Binding this site on bacterial ferrous iron transport protein A meant accommodating very different chemistries side by side. Its loops and short strands presented greasy phenylalanine and proline surfaces among polar groups, with a positively charged arginine and lysine nearby. The binder was a 118-residue nanobody, numbered here sequentially along the chain. All structures and changes in binding were computed, and none was checked by measurement.

Target sequence: MPPLRLRATPGATMDTQPDSMGAEQARSEGRAIPLTQLPSGAQARVVRVVHDADGHWRKLSALGIVPGTMLQLVQRFPTYALRTGLAMVAIDKQLAALIEVEPL

Starting nanobody: QVQLQESGGGLVQPGGSLRLSCIASGRTISTYDMGWFRQVPGKERTFVSGINGNGGSPYYVNSVKGRFTISRDRAKNTVYLQMNSLKPEDTAVYYCAADDARLGKEYWGQGTQVTVSS

A model of the two together, with the target as the first chain:
């Protein structure tokens, strides 16, 4: 991974969304959520990887992150650190946002 | 919604100690993931230490392991960075960051200057 990128505070944060809606709604309905909304420490199954126009999804495939992959989000600072089986991978928030997971 | 304010920076000699505080207002951050970052003028911010909201061991960049300790005081809505055995290369503006996983939203403080010089 390149050096840790310290982003300036994003100006277009999603402040208007209710605090509890993401993960609770997904569990209630059994639906996927973006990995960026999975609590740190939680385990999940990858259900979909968004195929973005710039092709960043191919990096995730190369790392073994595909539908069906079981993962744990270990931490989100400085980057999203994922445990996938025996491997530990780090991805930035842009890549993490392409991953939709079903919390376990 | 959440505002973070760092304090505790200052001028200190090599080998000295400082304790940084990051006080949150607006909401409790007791379940948020927290991190400390630092930035030297003209360079990008770099990671220093983190502590997850749901538990687990604090974690550190290798250059500060054994010298820096991150901790949390839930009653005071505050995260600390105890910095011991300070070196000139620790000189930077230190920033506190918080992430509410439910919304995937990051909050940043304004920074506090730490200067380690003879």
């Amino acid at each position: 991974m390149p050096p840790l990128r310290l982003r300036a505070t994003p100006g277009a944060t999603m402040d208007t969304q209710p605090d509890s809606m993401g993960a609770e709604q997904a569990r209630s309905e059994g639906r996927a959520i973006p990995l960026t909304q999975l609590p740190s420490g939680a385990q999940a199954r990858v259900v979909r990887v968004v195929h973005d126009a710039d092709g960043h999804w191919r990096k995730l495939s190369a790392l073994g992150i595909v539908p069906g992959t079981m993962l744990q989000l270990v931490q989100r600072f400085p980057t999203y650190a994922l445990r996938t089986g025996l491997a530990m991978v780090a991805i930035d928030k842009q890549l993490a946002a392409l991953i939709e997971v079903e919390p376990l | 919604q959440v505002q973070l304010q760092e304090s505790g920076g200052g001028l200190v000699q090599p080998g000295g100690s400082l304790r940084l505080s990051c006080i949150a207002s607006g909401r409790t951050i007791s379940t948020y993931d927290m991190g400390w970052f630092r930035q030297v003028p003209g360079k990008e911010r770099t990671f220093v230490s983190g502590i997850n909201g749901n538990g687990g061991s604090p974690y550190y960049v290798n250059s500060v392991k054994g010298r820096f300790t991150i901790s949390r005081d839930r009653a005071k809505n505050t995260v600390y960075l105890q910095m011991n055995s300070l070196k000139p290369e620790d000189t930077a503006v230190y920033y506190c960051a918080a992430d509410d996983a439910r919304l995937g939203k990051e909050y940043w403080g304004q920074g506090t200057q730490v200067t380690v010089s003879s």

In the starting model, binder F37, F47 and A97 gathered around target F77. Binder D33 and D99 paired with target R76, and binder E106 with target K93, while CDR2 made hydrogen bonds to the target backbone. Each step mutated the running best, initially this design.

## Step 1: D33G

Binder D33, in CDR1, hydrogen-bonded to target S40, formed a salt bridge with R76 and lay against R76 and F77. With D33G, predicted binding was far worse than for the running best. No reliable pose emerged, probably because glycine removed the side chain that made those contacts.

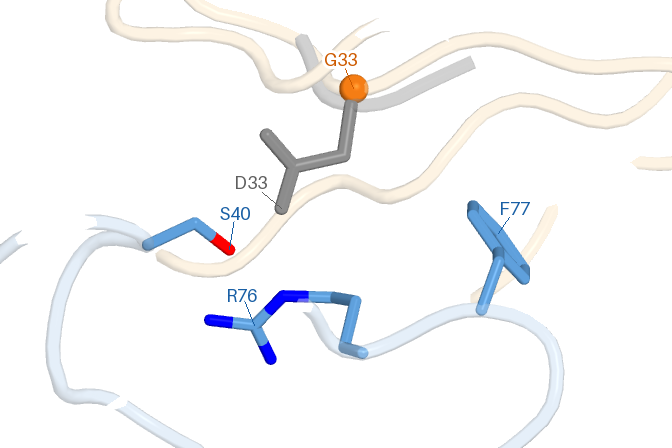
D33G near target S40, R76 and F77, with the old side chain gray, the new one orange and target residues blue. These views use one predicted model apiece and draw its polar contacts as dashes; the discussion ignores those that don't recur across predictions.

## Step 2: D33E

D33E lengthened the same acid, the partner of target S40 and R76, by one methylene. The variant's predicted affinity decreased sharply, and its placement was uncertain. Charge alone apparently was not enough, and the carboxylate's reach seemed to matter too.

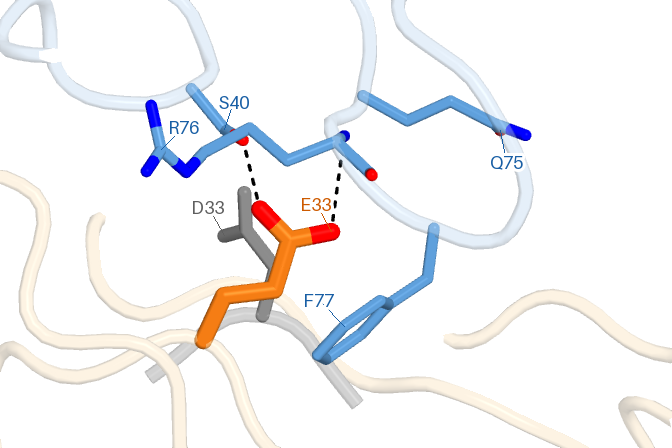
D33E beside target S40, Q75, R76 and F77.

## Step 3: G104L

G104L added a side chain in CDR3, where the glycine backbone hydrogen-bonded to target K93. I'd call it neutral for predicted binding, so it was not kept. Leucine found no lasting contact, and in a shifted pose binder D99 traded its salt bridge with target R76 for one with K93, which may have compensated.

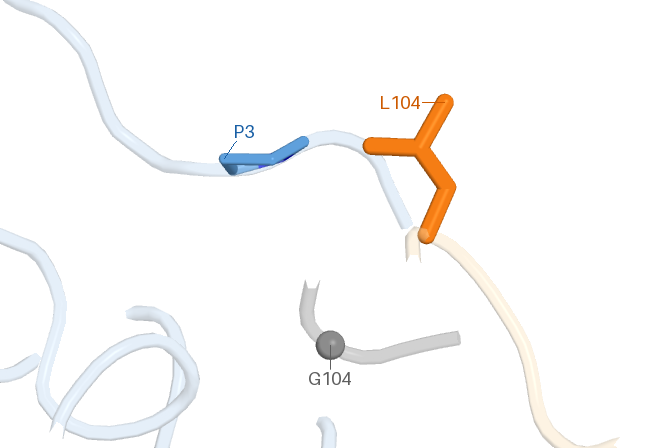
G104L with target P3.

## Step 4: K105R

Binder K105, in CDR3, had no consistent target contact. K105R was computed to be roughly equivalent to the running best and was set aside. Arginine kept the charge and reached target M14, a contact outside the main site that apparently added little.

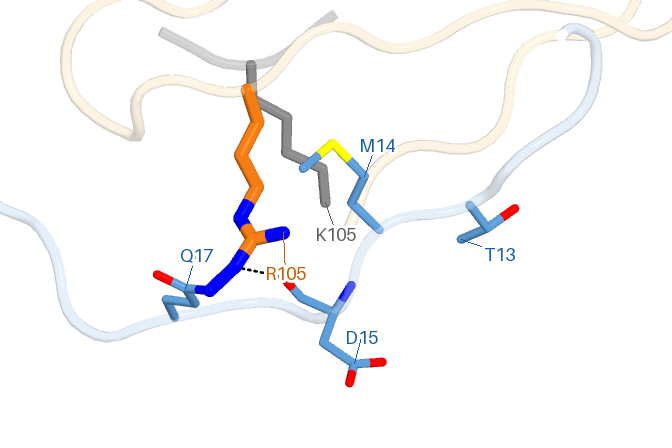
K105R near target T13, M14, D15 and Q17.

## Step 5: D99Y

D99Y replaced the CDR3 aspartate that rested on target R76 and F77 and formed a salt bridge with R76. Modelled affinity fell steeply, and no trustworthy complex resulted. Tyrosine presumably gave up the charge pair without supplying an adequate substitute.

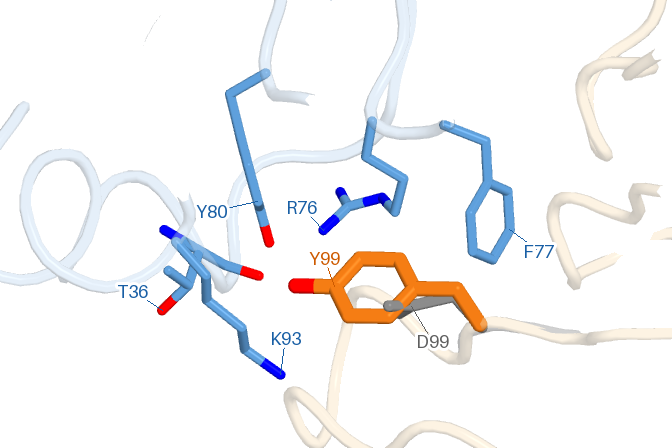
D99Y among target T36, R76, F77, Y80 and K93.

## Step 6: D99L

D99L put a branched hydrocarbon in place of that aspartate, next to target R76 and F77. I'd call it a heavy loser for predicted binding. The binder could not be placed with confidence, suggesting that hydrophobicity alone could not replace the salt bridge.

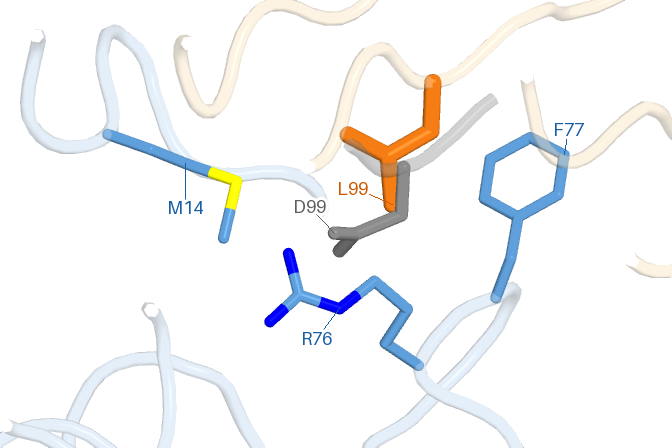
D99L with target M14, R76 and F77.

## Step 7: A98N

Binder A98, in CDR3, only grazed target F77. A98N came out worse than the running best in the prediction. Asparagine made no more contact, but the pose moved: binder D33 and D99 stopped packing against target R76, and binder F37 left target P78. The larger, polar residue may have disturbed the base of the loop.

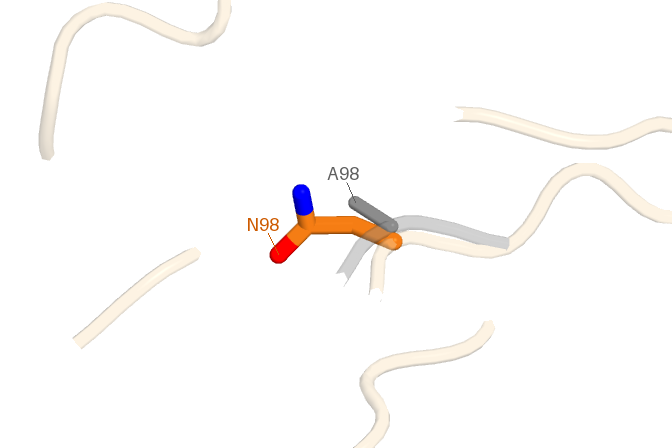
A98N, with no target residue close enough to be drawn.

## Step 8: D99E

D99E extended the acid that met target R76 and F77. The variant's computed affinity decreased. Glutamate kept those contacts and added a salt bridge to target K93 and a hydrogen bond to Y80, so the contacts did not explain the loss.

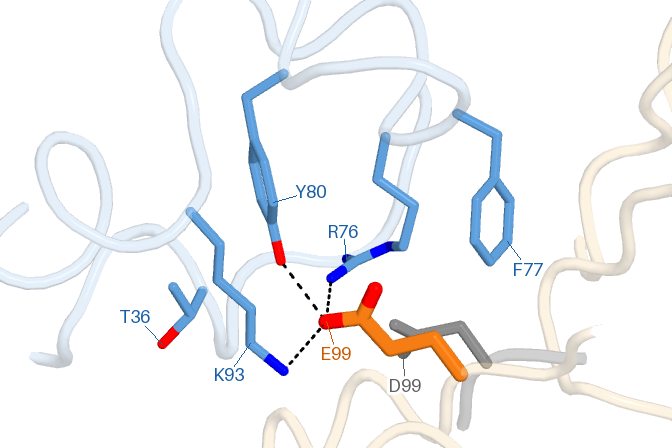
D99E among target T36, R76, F77, Y80 and K93.

## Step 9: D99W and L103R

Two CDR3 mutations came together. D99W replaced the acid contacting target R76 and F77, and L103R replaced a leucine with no stable target contact. I'd call the pair a winner for predicted binding, and it became the running best.

W99 lay against target T36, R76 and K93 and hydrogen-bonded to the T36 backbone, while R103 just brushed target Q37. Binder F37 lost its packing on target P78, A97 its packing on F77, and Y59 its hydrogen bond to the F77 backbone. An indole offers both a broad face for long cationic side chains and an NH donor, which could have suited this spot, but neither mutation was tested alone.

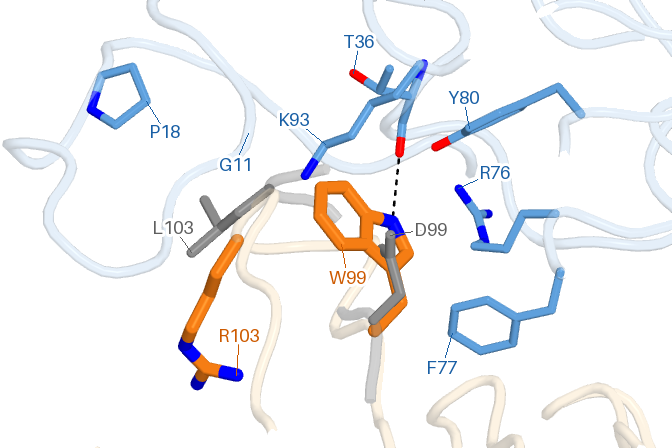
D99W and L103R, with target residues including T36, R76, F77, Y80 and K93.

## Step 10: D33L

In the new running best, binder D33 still engaged target S40 and R76. D33L was predicted to be far worse and gave no dependable pose. Leucine branches like aspartate but can form neither the hydrogen bond nor the salt bridge, a likely cause.

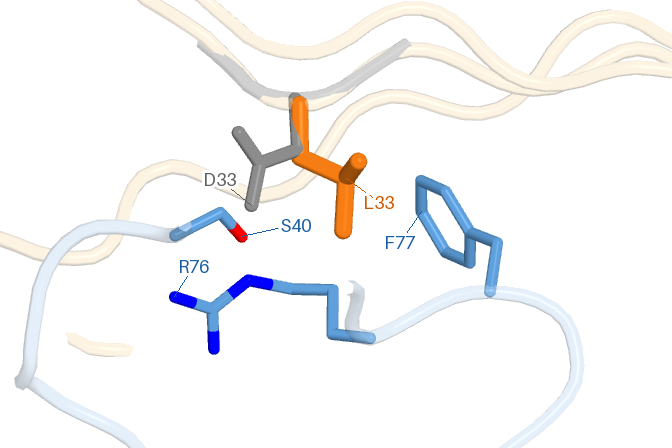
D33L beside target S40, R76 and F77.

## Step 11: W99K

W99K removed the indole that touched target T36, R76 and K93. Expected affinity dropped sharply, and the binding mode was unresolved. Lysine probably lost the broad packing while bringing a positive charge close to two others.

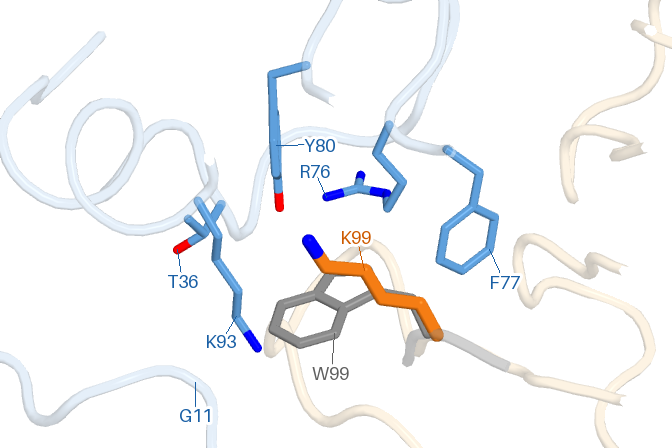
W99K with target residues including T36, R76 and K93.

## Step 12: A97Y

A97Y enlarged a CDR3 alanine that now made only glancing contact with target F77. I'd call it a major loser for modelled binding. No convincing complex formed, perhaps because the ring took up room that target F77 needed.

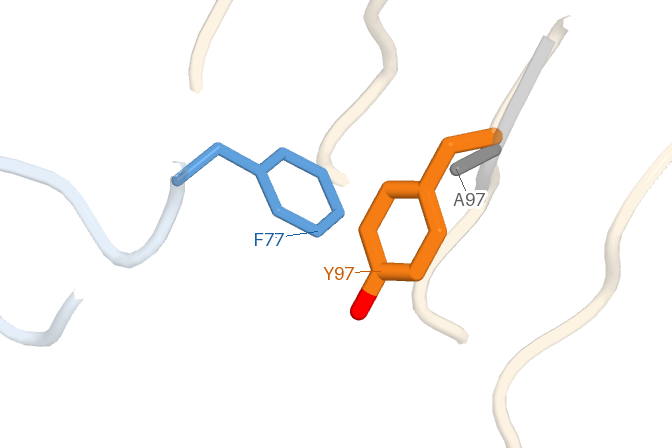
A97Y next to target F77.

## Step 13: G104Y

Binder G104 by now lightly touched target Q37. G104Y was computed to be far worse than the running best, with no credible pose. Since leucine had been tolerated, glycine was not always required. The bigger ring, or the altered CDR3 around it, may have caused crowding.

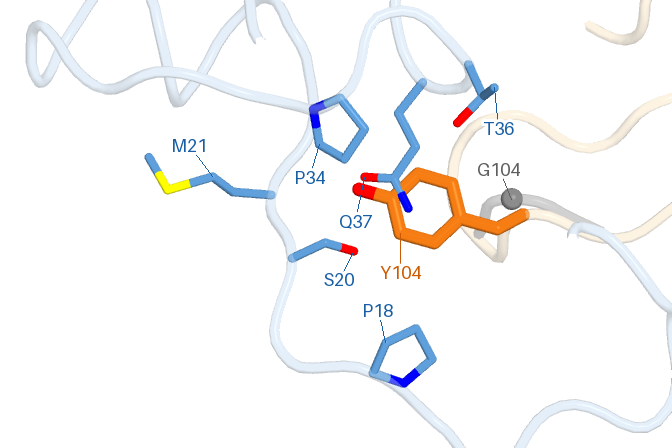
G104Y with target residues including P34, T36 and Q37.

## Step 14: D33H

D33H offered an imidazole in place of the acid held by target S40 and R76. Predicted affinity decreased greatly, and the binder found no well-defined position. Histidine can hydrogen-bond, but it is bulkier and lacks the negative charge that presumably suited R76.

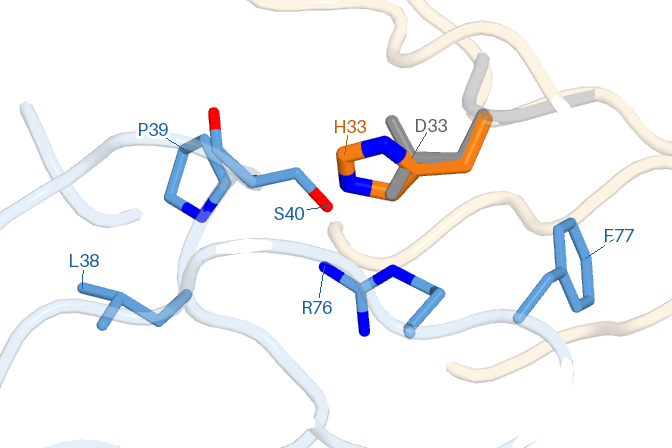
D33H near target L38, P39, S40, R76 and F77.

## Step 15: N52D

N52D charged a CDR2 residue that sat against target S40 and hydrogen-bonded to the V74 backbone. I'd call it a loser for predicted binding.

Aspartate, which lacks the amide donor, gave up the V74 bond and instead hydrogen-bonded to target S40 and paired with R76. The pose shifted, and binder F37, N54 and S57 gained contacts. However, binder D33 lost its bond to target S40, and binder F47 and Y59 came off target F77. The new acid may have competed with D33 and pulled the binder out of register.

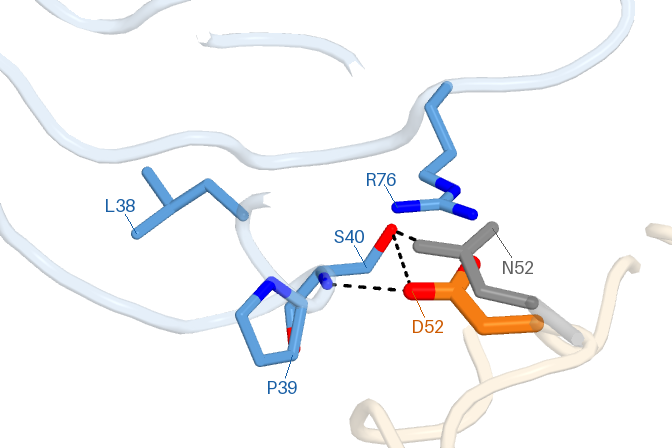
N52D near target L38, P39, S40 and R76.

## Step 16: D33Y

D33Y swapped the short acid at target S40 and R76 for a phenol. Binding was modelled as far worse than for the running best, and the pose was unreliable. Like the earlier replacements, tyrosine presumably could not put a negative charge where aspartate did.

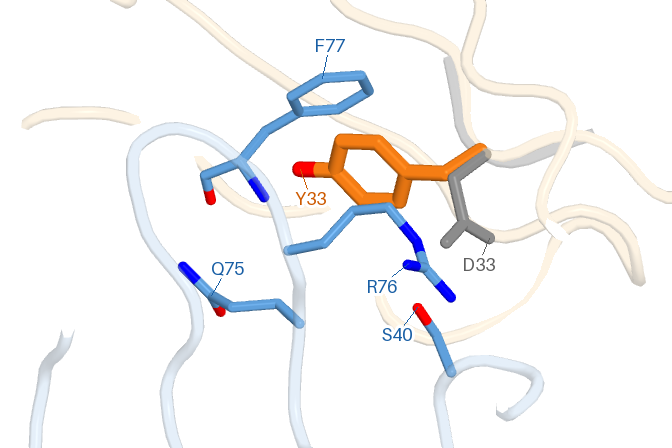
D33Y beside target S40, Q75, R76 and F77.

## Step 17: A101Y

A101Y enlarged a CDR3 alanine that rested against target Q37. The variant's predicted affinity increased, making it the running best. Tyrosine covered target Q37, L38 and P39, and binder Y59 regained its hydrogen bond to the target F77 backbone. The ring probably helped by burying nonpolar loop surface that alanine could not reach.

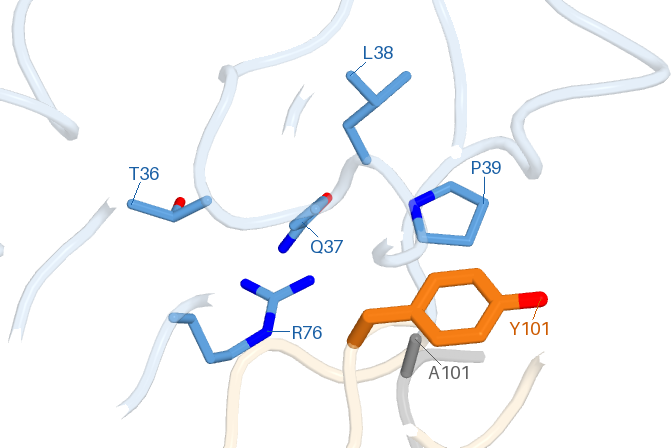
A101Y with target T36, Q37, L38, P39 and R76.

## Step 18: M34V

M34V shortened a CDR1 residue that had only marginal contact with target F77. I'd call it a winner for computed binding, and it was carried forward. Valine was just as peripheral, but the pose adjusted and binder W99 now packed against target F77. The effect was probably indirect, through the seating of the neighboring loops.

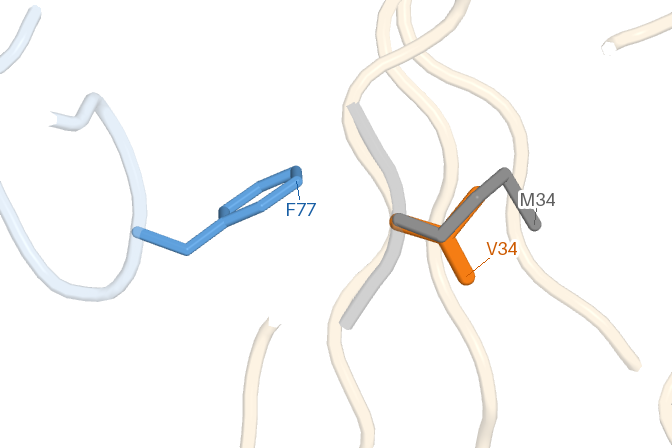
M34V near target F77.

## Step 19: R103Y

Binder R103, in CDR3, skimmed target Q37. R103Y was predicted to be worse than the running best and was dropped. Tyrosine touched Q37 just as lightly, but in the shifted pose binder W99 lost target F77 and binder Y101 lost target L38. This position may have mattered through the way it arranged CDR3.

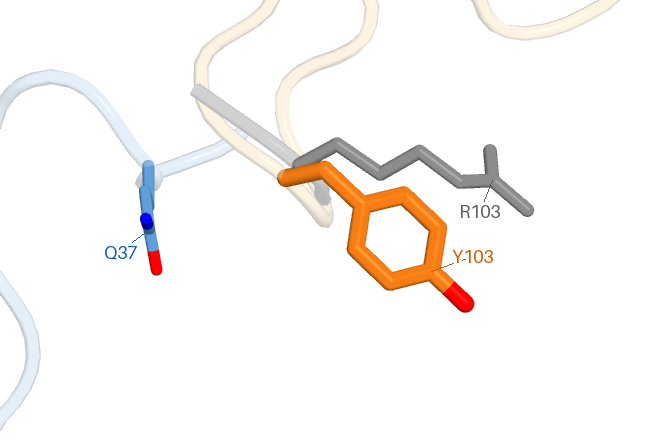
R103Y near target Q37.

## The final design

The best design overall came from step 18 and carried M34V, D99W, A101Y and L103R. It was predicted to bind far better than the start, with a confidently modelled interface.

Final nanobody: QVQLQESGGGLVQPGGSLRLSCIASGRTISTYDVGWFRQVPGKERTFVSGINGNGGSPYYVNSVKGRFTISRDRAKNTVYLQMNSLKPEDTAVYYCAAWDYRRGKEYWGQGTQVTVSS

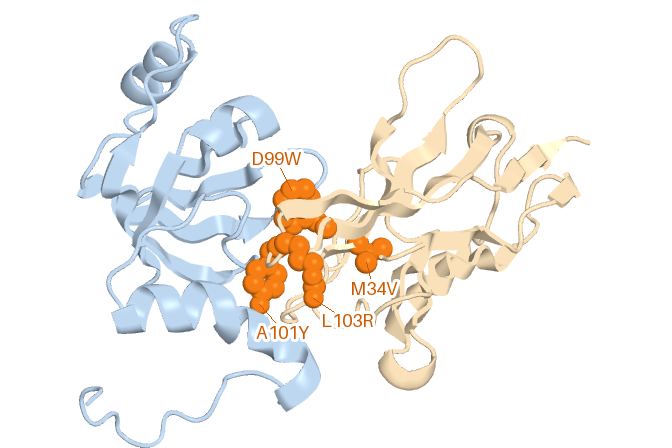
The final complex, with the target pale blue, the binder pale orange and side chains that differ from the start as orange spheres.

## What the target wanted

The predictions favored a short acid at binder position 33, paired with target R76 and hydrogen-bonded to S40. Every replacement tried there, even glutamate, was far worse. They also favored a neutral amide at binder 52, bonded to the target V74 backbone, and a small residue at 97, leaving target F77 to settle against binder F37 and F47. Binder N54 and Y59 bonded to the target backbone and E106 paired with target K93, though these three were never varied.

In CDR3, the models preferred aromatic rings in particular places: tryptophan at 99, introduced alongside R103, across target T36, R76, F77 and K93, and tyrosine at 101 over target Q37, L38 and P39. Valine at binder 34 and arginine rather than tyrosine at 103 seemed to support that packing indirectly.

The predictions argued against tyrosine at binder 97 or 104, asparagine at 98, and tyrosine, leucine, lysine or glutamate at 99. Extra polar contacts were no guarantee either, since D99E and N52D each added a salt bridge and still lowered predicted binding.